Fitting a nanobody to a NUDIX hydrolase

How does a binder grip a surface that is both acidic and, in places, greasy? This site on a NUDIX hydrolase from Bacillales has a helix that carries glutamates, an arginine and a phenylalanine, with polar loops alongside. Any charged or polar group buried here gives up water and needs a partner in return.

The target sequence is: MERVDVVYALIYDDTNGKILMVGNKRENGSEWSLPGGARESGETLEQAVIRETFEETGLTVKIENLFAINEKFFPRAHAVIFTFVARIVGGEISIQDQNEITNISWINIKEAEKIMFYFPNGVQNLLKKGLVAPYYFQTK

The starting nanobody is: QVQLQESGGGLVQAGGSLRLSCAASGSSVSKNVMGWYRQAPGKQREFVAISNSNSTLYAGSVKGRFTISRDNAKNTVYLQMNSLEPEDTAVYYCNVRKSGTRYWGQGTQVTVSA

Predicted complex (target, then binder):
Amino acid sequence: MERVDVVYALIYDDTNGKILMVGNKRENGSEWSLPGGARESGETLEQAVIRETFEETGLTVKIENLFAINEKFFPRAHAVIFTFVARIVGGEISIQDQNEITNISWINIKEAEKIMFYFPNGVQNLLKKGLVAPYYFQTK
Amino acid sequence: QVQLQESGGGLVQAGGSLRLSCAASGSSVSKNVMGWYRQAPGKQREFVAISNSNSTLYAGSVKGRFTISRDNAKNTVYLQMNSLEPEDTAVYYCNVRKSGTRYWGQGTQVTVSA
């Protein structure tokens, strides 16, 4: 069973109550998720989430903190999933590959919570409580 | 079938310049995210530069010195490397992301002497 590190960027527009999400092309339509994907060999989690967000949305982000860690077993993989709160610092929304990403949209947080049903007590409640953990890459 | 072929590597003195080329087939450089990565001896492969149609992202260690660009007519991606340092010595790999899958070239060696 292969361990896979997955990273997601939670980009929250607090003023309008919306989260940036991507529509992923699937065989039978589209599936919404946060921007993100697998960490590549040699990357830190931070590098991976910045890279994935850029590749999928055209946006450059800076991570602020760790929002959540969850795990999921698949038949051939053990996924450990790291979701980071991230802030846009540059770029413009663009879809580079329509065969991968069908849409990029700001989704109302109540609707986003239905999509991300796996967060306990909902995404909005977790953000309001400020229960976040620091992230840092240990250099020494 | 996606295929990538890097060229333009070689030996250069510190402070010098090189331009790497990556000829692509089976994908369009104008419609896919293209990138350059490198792997130094004994180290993990690291990202250098990636480009979509509108913007670019550079690793901090190369920002201001390296420039990624595309020639859509030739279906080719370039990496212009200026002010080279010995720490830039590595095998440089071209990469394309198409339909969620990454495709890699075989790499080209860049060696920067003091």

Residues are numbered sequentially along each chain, not by an antibody scheme. Every structure and outcome here comes from computation, with no assay behind it. Mutations are always in the binder, and each design is built on and compared with the running best, initially the starting nanobody.

What happens if Asn54 in CDR2 becomes Asp?

Prediction: The modelled interaction gets weaker. Asn54 only grazes target Ser94, whereas Asp hydrogen-bonds to it. However, CDR1 loses two hydrogen bonds, from Ser30 to target Gln96 and from Asn32 to target Asp97, which may outweigh the gain.

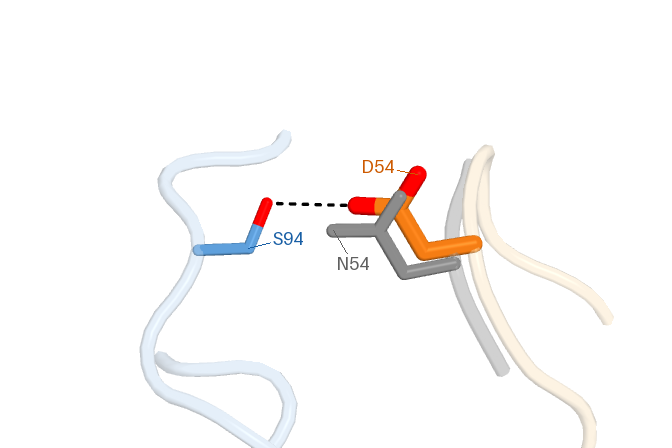
Asn54 to Asp beside target Ser94, with the old side chain gray, the new one orange and target residues blue. These views use one predicted model apiece and draw its polar contacts as dashes; the text follows the consensus of the predictions, so the two can differ.

What about Ser51 to Phe with Ser53 to Ala, both in CDR2?

Prediction: Predicted affinity falls. Phe51, like the serine, hardly reaches target Phe54. Ala53 keeps the backbone hydrogen bond to target Gln96 but has no hydroxyl for the side-chain one. The same CDR1 bonds also go.

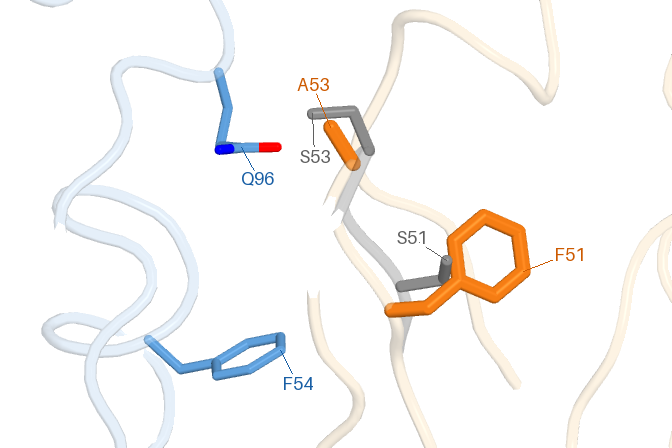
Ser51 to Phe and Ser53 to Ala, with target Phe54 and Gln96.

Suppose CDR2 takes Asn52 to Gly?

Prediction: The modelled interaction weakens. Asn52 rests against target Phe54 and Gln96, which glycine scarcely touches. Both CDR1 bonds vanish again, and binder Arg97 stops packing against target Glu55.

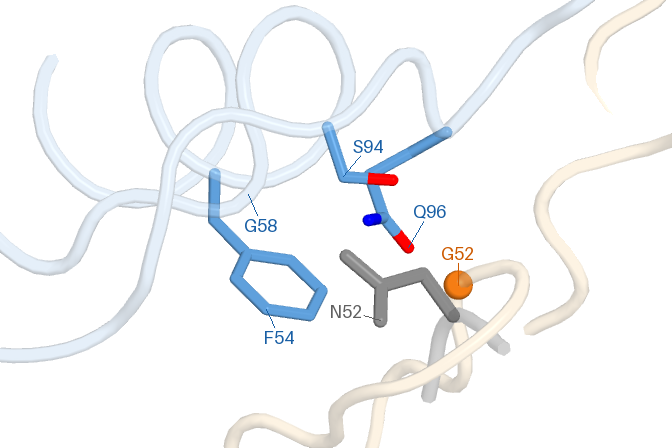
Asn52 to Gly, with target Phe54 and Gln96.

How does Leu57 to Ile, further along CDR2, fare?

Prediction: Predicted affinity drops. The isoleucine adds target Ile50 and Thr60 to the leucine's contact with target Phe54. Yet the CDR1 bonds disappear, as does the backbone bond from binder Ser53 to target Gln96, so the wider packing may come at the expense of polar contacts.

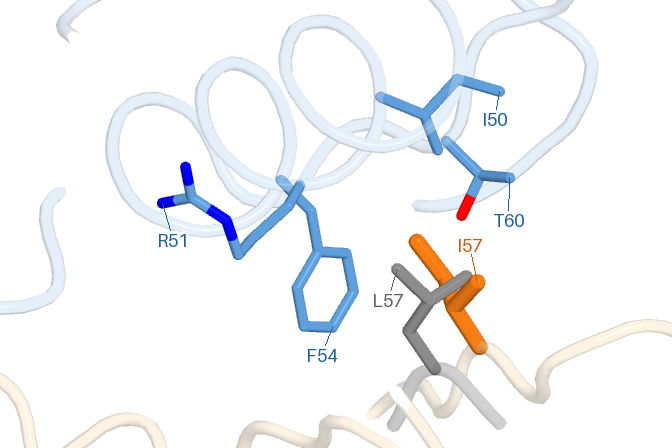
Leu57 to Ile, with target Ile50, Phe54 and Thr60.

What comes of Asn32 to His in CDR1 with Ile50 to Leu in CDR2?

Prediction: The modelled interaction gets stronger, and this becomes the running best. His32 lies against target Asp97, where the asparagine made a hydrogen bond. Leu50 stays on target Phe54 but trades target Arg51 for Glu55. Binder Ser30 loses its bond here too, so that bond appears dispensable. Either mutation could be responsible for the gain.

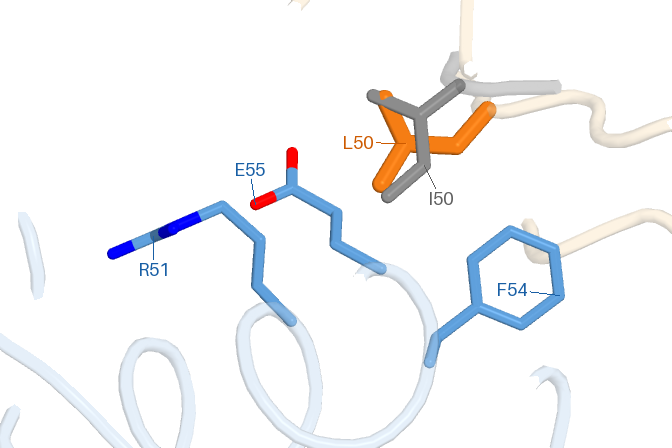
Ile50 to Leu, with target Arg51, Phe54 and Glu55.

And Ser55 to Glu with Leu57 to Phe, in CDR2?

Prediction: Predicted affinity falls sharply. Binder Glu55 keeps the serine's contact with target Phe54 and reaches target Gly91, but forms no salt bridge. Leu57, which now spans target Ile50, Phe54 and Thr60, gives way to a ring that meets only Ile50. Unpaired charge and poorer fit are both plausible costs.

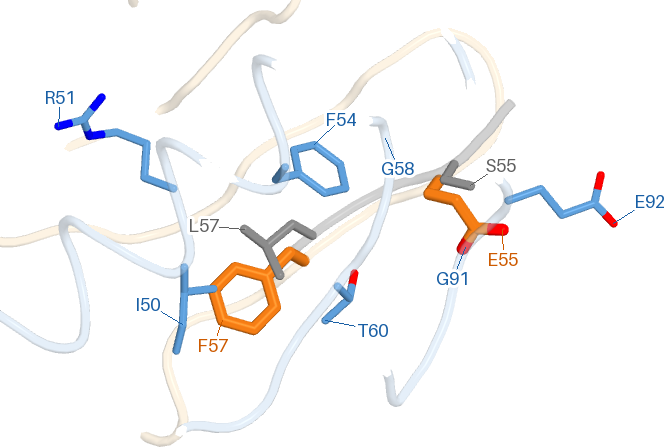
Ser55 to Glu and Leu57 to Phe, with target Ile50, Phe54, Thr60 and Gly91.

What if Val33 in CDR1 becomes Ala and Ser99 in CDR3 becomes Tyr?

Prediction: The modelled interaction gets much weaker. Val33 fits against target Glu55 and Gln96, while alanine only brushes Glu55. Tyr99 keeps the backbone bond to target Asp97 and adds packing there and on target Asn99. The lost valine contacts are the likelier cause, though the pair leaves that open.

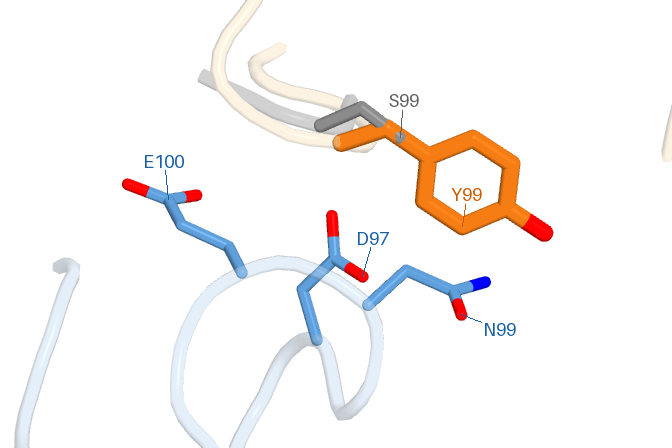
Ser99 to Tyr, with target Asp97 and Asn99.

How about Val33 to Phe in CDR1 with Ser51 to Asp in CDR2?

Prediction: Predicted affinity is far lower, and the complex cannot be placed reliably, so its contacts are unknown. A ring may crowd the valine's space beside target Glu55 and Gln96, or the new charge may unsettle CDR2.

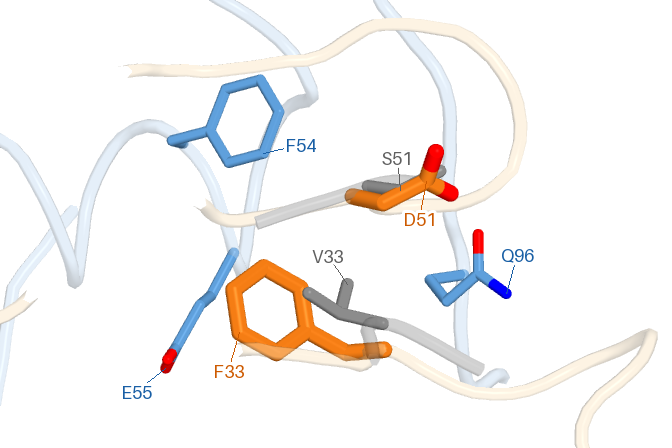
Val33 to Phe and Ser51 to Asp, with target Phe54, Glu55 and Gln96.

What do Leu50 to Ile and Ser53 to Thr do in CDR2?

Prediction: The modelled interaction gets weaker. Thr53 preserves both bonds to target Gln96. Binder Ile50 shifts from target Glu55 back to Arg51, and His32 comes off target Asp97. This hints that leucine suits position 50 better, although the threonine could contribute.

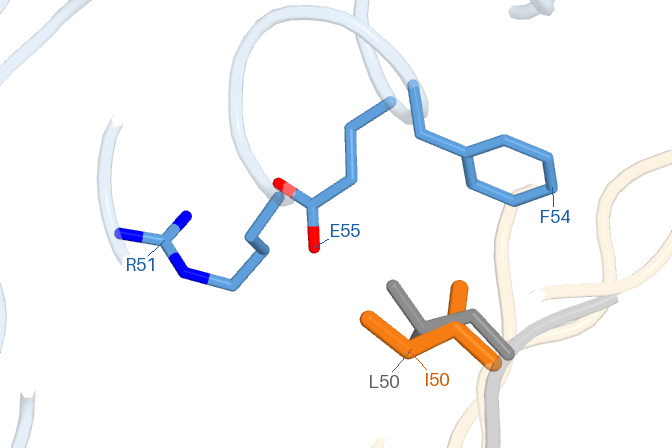
Leu50 to Ile, with target Arg51, Phe54 and Glu55.

What does Val33 to Ile do alone in CDR1?

Prediction: Predicted affinity falls. Isoleucine still meets target Glu55 and Gln96, and binder Ser99 gains a bond to target Asn99. But His32 leaves target Asp97, and binder Arg97 loses its salt bridge to target Glu56. One extra carbon may be enough to displace these neighbours.

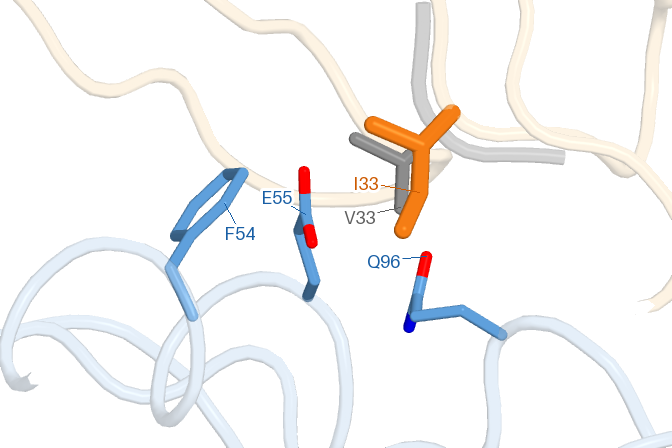
Val33 to Ile, with target Glu55 and Gln96.

Suppose Val33 becomes Glu in CDR1 and Ser99 becomes Gly in CDR3?

Prediction: The modelled interaction weakens greatly. Glu33 presses a negative charge against target Glu55, which probably repels it. Gly99 loses the backbone bond to target Asp97, and binder His32 and Leu50 lose packing as well.

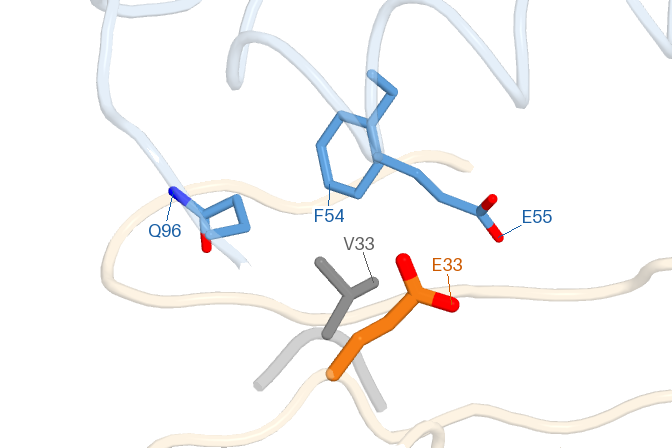
Val33 to Glu, with target Glu55 and Gln96.

What follows from Ser99 to Arg with Gly100 to Ser in CDR3?

Prediction: Predicted affinity is essentially unchanged, and the running best stays. Both positions keep their backbone bonds, to target Asp97 and Glu100 respectively. Arg99 leans on target Asn99 without forming a salt bridge, and Ser100 adds a hydrogen bond to target Glu100. Exposed contacts like these may gain little over water.

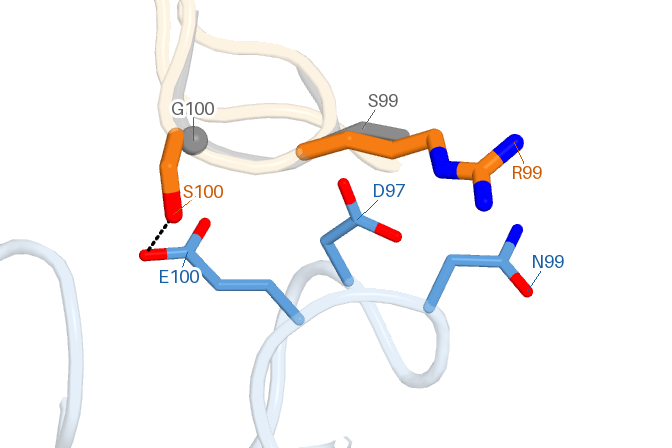
Ser99 to Arg and Gly100 to Ser, with target Asp97, Asn99 and Glu100.

And Gly100 to Arg alone, in the same loop?

Prediction: Predicted affinity rises, giving a new running best. Arg100 retains the glycine's backbone bond to target Glu100, packs against that residue, forms a salt bridge with target Glu56 and hydrogen-bonds to target Asn24. Together these apparently outweigh the like charge of target Arg26 nearby.

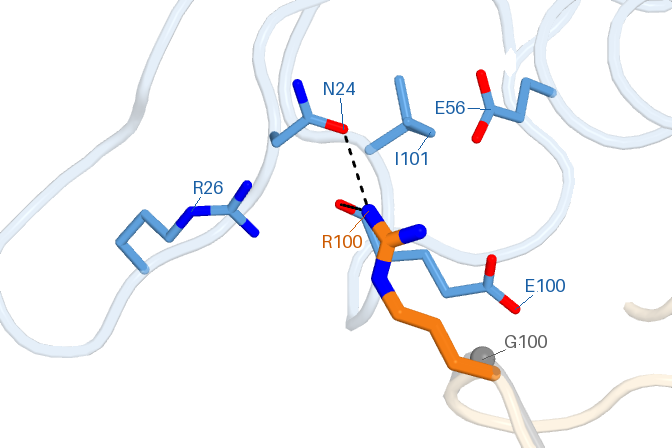
Gly100 to Arg, with target Asn24, Arg26, Glu56 and Glu100.

How does CDR2 respond to Asn54 to Tyr?

Prediction: The modelled interaction gets weaker. Tyrosine lies against target Glu92 and Ser94, which the asparagine only skims. Nothing else is lost, so the contacts do not explain the result.

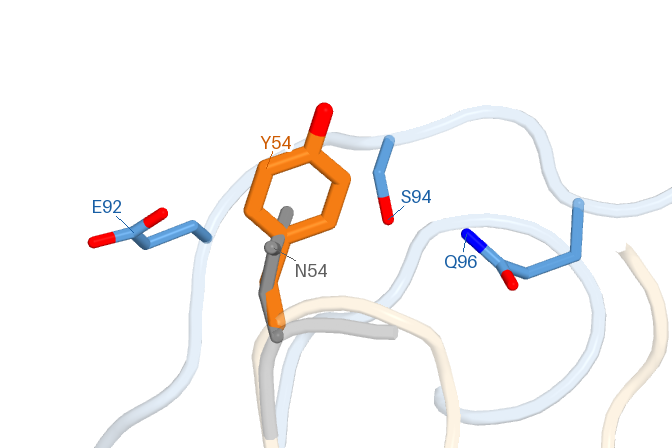
Asn54 to Tyr, with target Glu92 and Ser94.

What about Leu50 to Phe in CDR2 with Ser99 to Gly in CDR3?

Prediction: Predicted affinity drops steeply. Phe50 keeps target Phe54 but exchanges target Glu55 for Arg51, while Gly99 holds its backbone bond. Binder Ser53 loses both bonds to target Gln96, and His32 loses the hydrogen bond it now makes to target Asp97. The bulky ring may shift the binder, though glycine could also loosen CDR3.

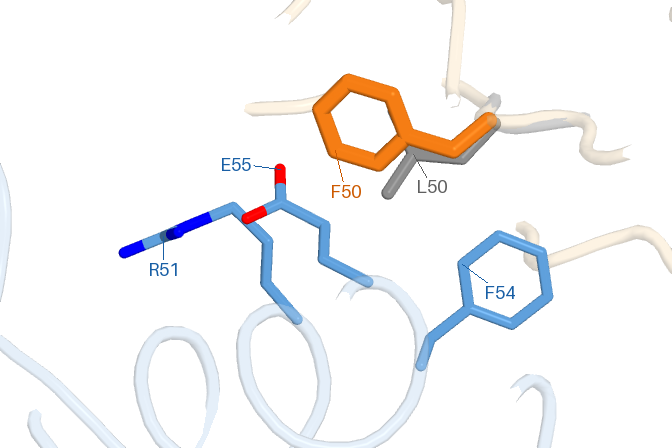
Leu50 to Phe, with target Arg51, Phe54 and Glu55.

What if CDR2 takes Leu50 to Ile and Asn54 to Thr?

Prediction: The modelled interaction is much weaker. Binder Ile50 holds target Phe54 but gives up target Glu55, and Thr54 remains marginal near target Ser94. This again points toward leucine without isolating it, and such small contact changes hardly explain so large a drop.

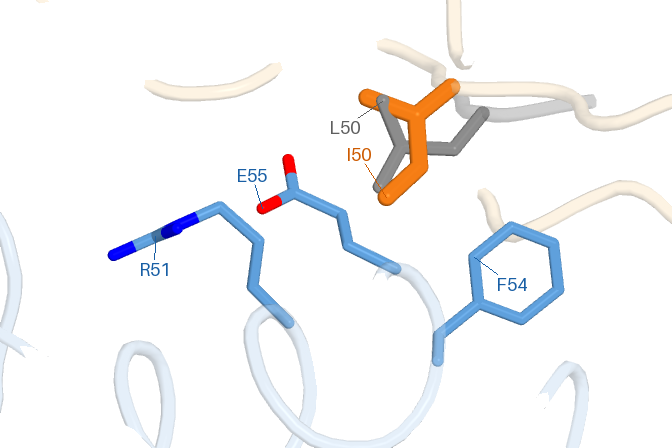
Leu50 to Ile, with target Arg51, Phe54 and Glu55.

What happens with Asn52 to Gly in CDR2 and Thr101 to Gln in CDR3?

Prediction: The modelled interaction gets stronger, and the pair joins the running best. Gly52 again gives up packing on target Phe54 and Gln96. This time binder Ser53 gains a hydrogen bond to target Ser94, and binder Ser55 leaves target Phe54 to bond with the backbone of target Gly58. Neither residue at binder position 101 makes lasting contact. Glycine may let CDR2 resettle, but it lowered predicted affinity earlier, so the gain seems to depend on Gln101 or the intervening mutations.

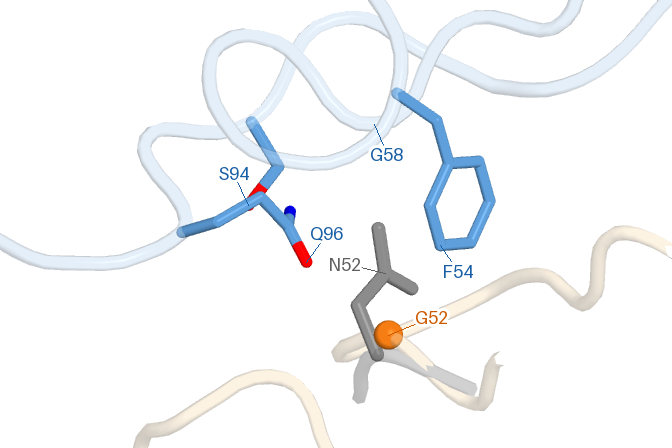
Asn52 to Gly, with target Phe54, Gly58, Ser94 and Gln96.

How do Asn54 to Asp in CDR2 and Arg97 to Lys in CDR3 fare?

Prediction: Predicted affinity falls. Binder Arg97 forms salt bridges with target Glu52, Glu55 and Glu100. Lysine, with its smaller charged tip, keeps only the first two. Asp54 barely reaches target Ser94, and binder His32, Leu50 and Arg100 each lose a contact. Asp54 was unfavorable alone earlier, so lysine may not be the whole cause.

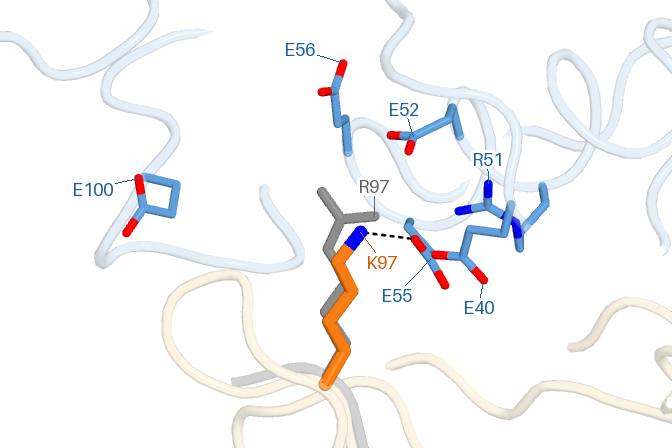
Arg97 to Lys, with target Glu52, Glu55 and Glu100.

The best design overall carries Asn32 to His, Ile50 to Leu, Asn52 to Gly, Gly100 to Arg and Thr101 to Gln. Its interface is modelled with confidence, and its predicted affinity is far above that of the start.

Its sequence is: QVQLQESGGGLVQAGGSLRLSCAASGSSVSKHVMGWYRQAPGKQREFVALSGSNSTLYAGSVKGRFTISRDNAKNTVYLQMNSLEPEDTAVYYCNVRKSRQRYWGQGTQVTVSA

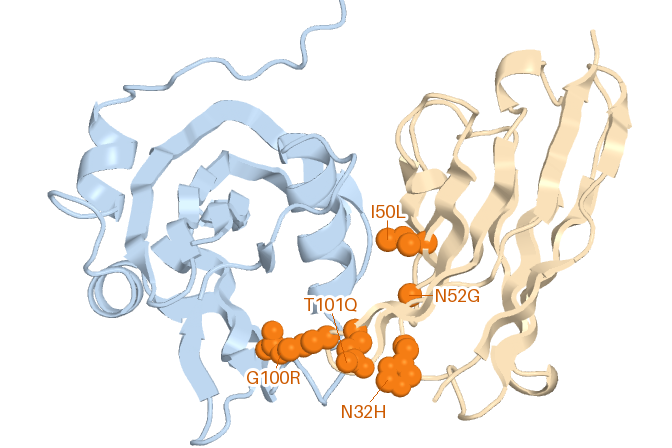
The final complex, with the target pale blue, the binder pale orange and the changed side chains as orange spheres.

So what does this target want? The predictions favor arginines in CDR3 facing its acids. Binder Arg97 pairs with target Glu52, Glu55 and Glu100, and binder Arg102 with target Glu40 and Glu55. Binder Arg100 helps too, although in the final model it keeps its packing and backbone bond at target Glu100 without the bridge to Glu56.

They also favor modest aliphatic side chains on the helix: binder Val33 against target Glu55 and nearby Gln96, and binder Leu50 and Leu57 around target Phe54. Polar groups hold the edges, with binder Ser53 bonding to target Ser94 and Gln96, binder Ser55 to target Gly58, and binder His32 and the Ser99 backbone to target Asp97.

The models argue against replacing binder Val33 or Asn54, against adding acidic residues near this acidic surface, and against aromatic rings at binder positions 50 and 57, though much of that evidence comes from paired mutations. An added contact is no guarantee of higher predicted affinity, particularly when the bonds to target Gln96 and Asp97 are lost along the way.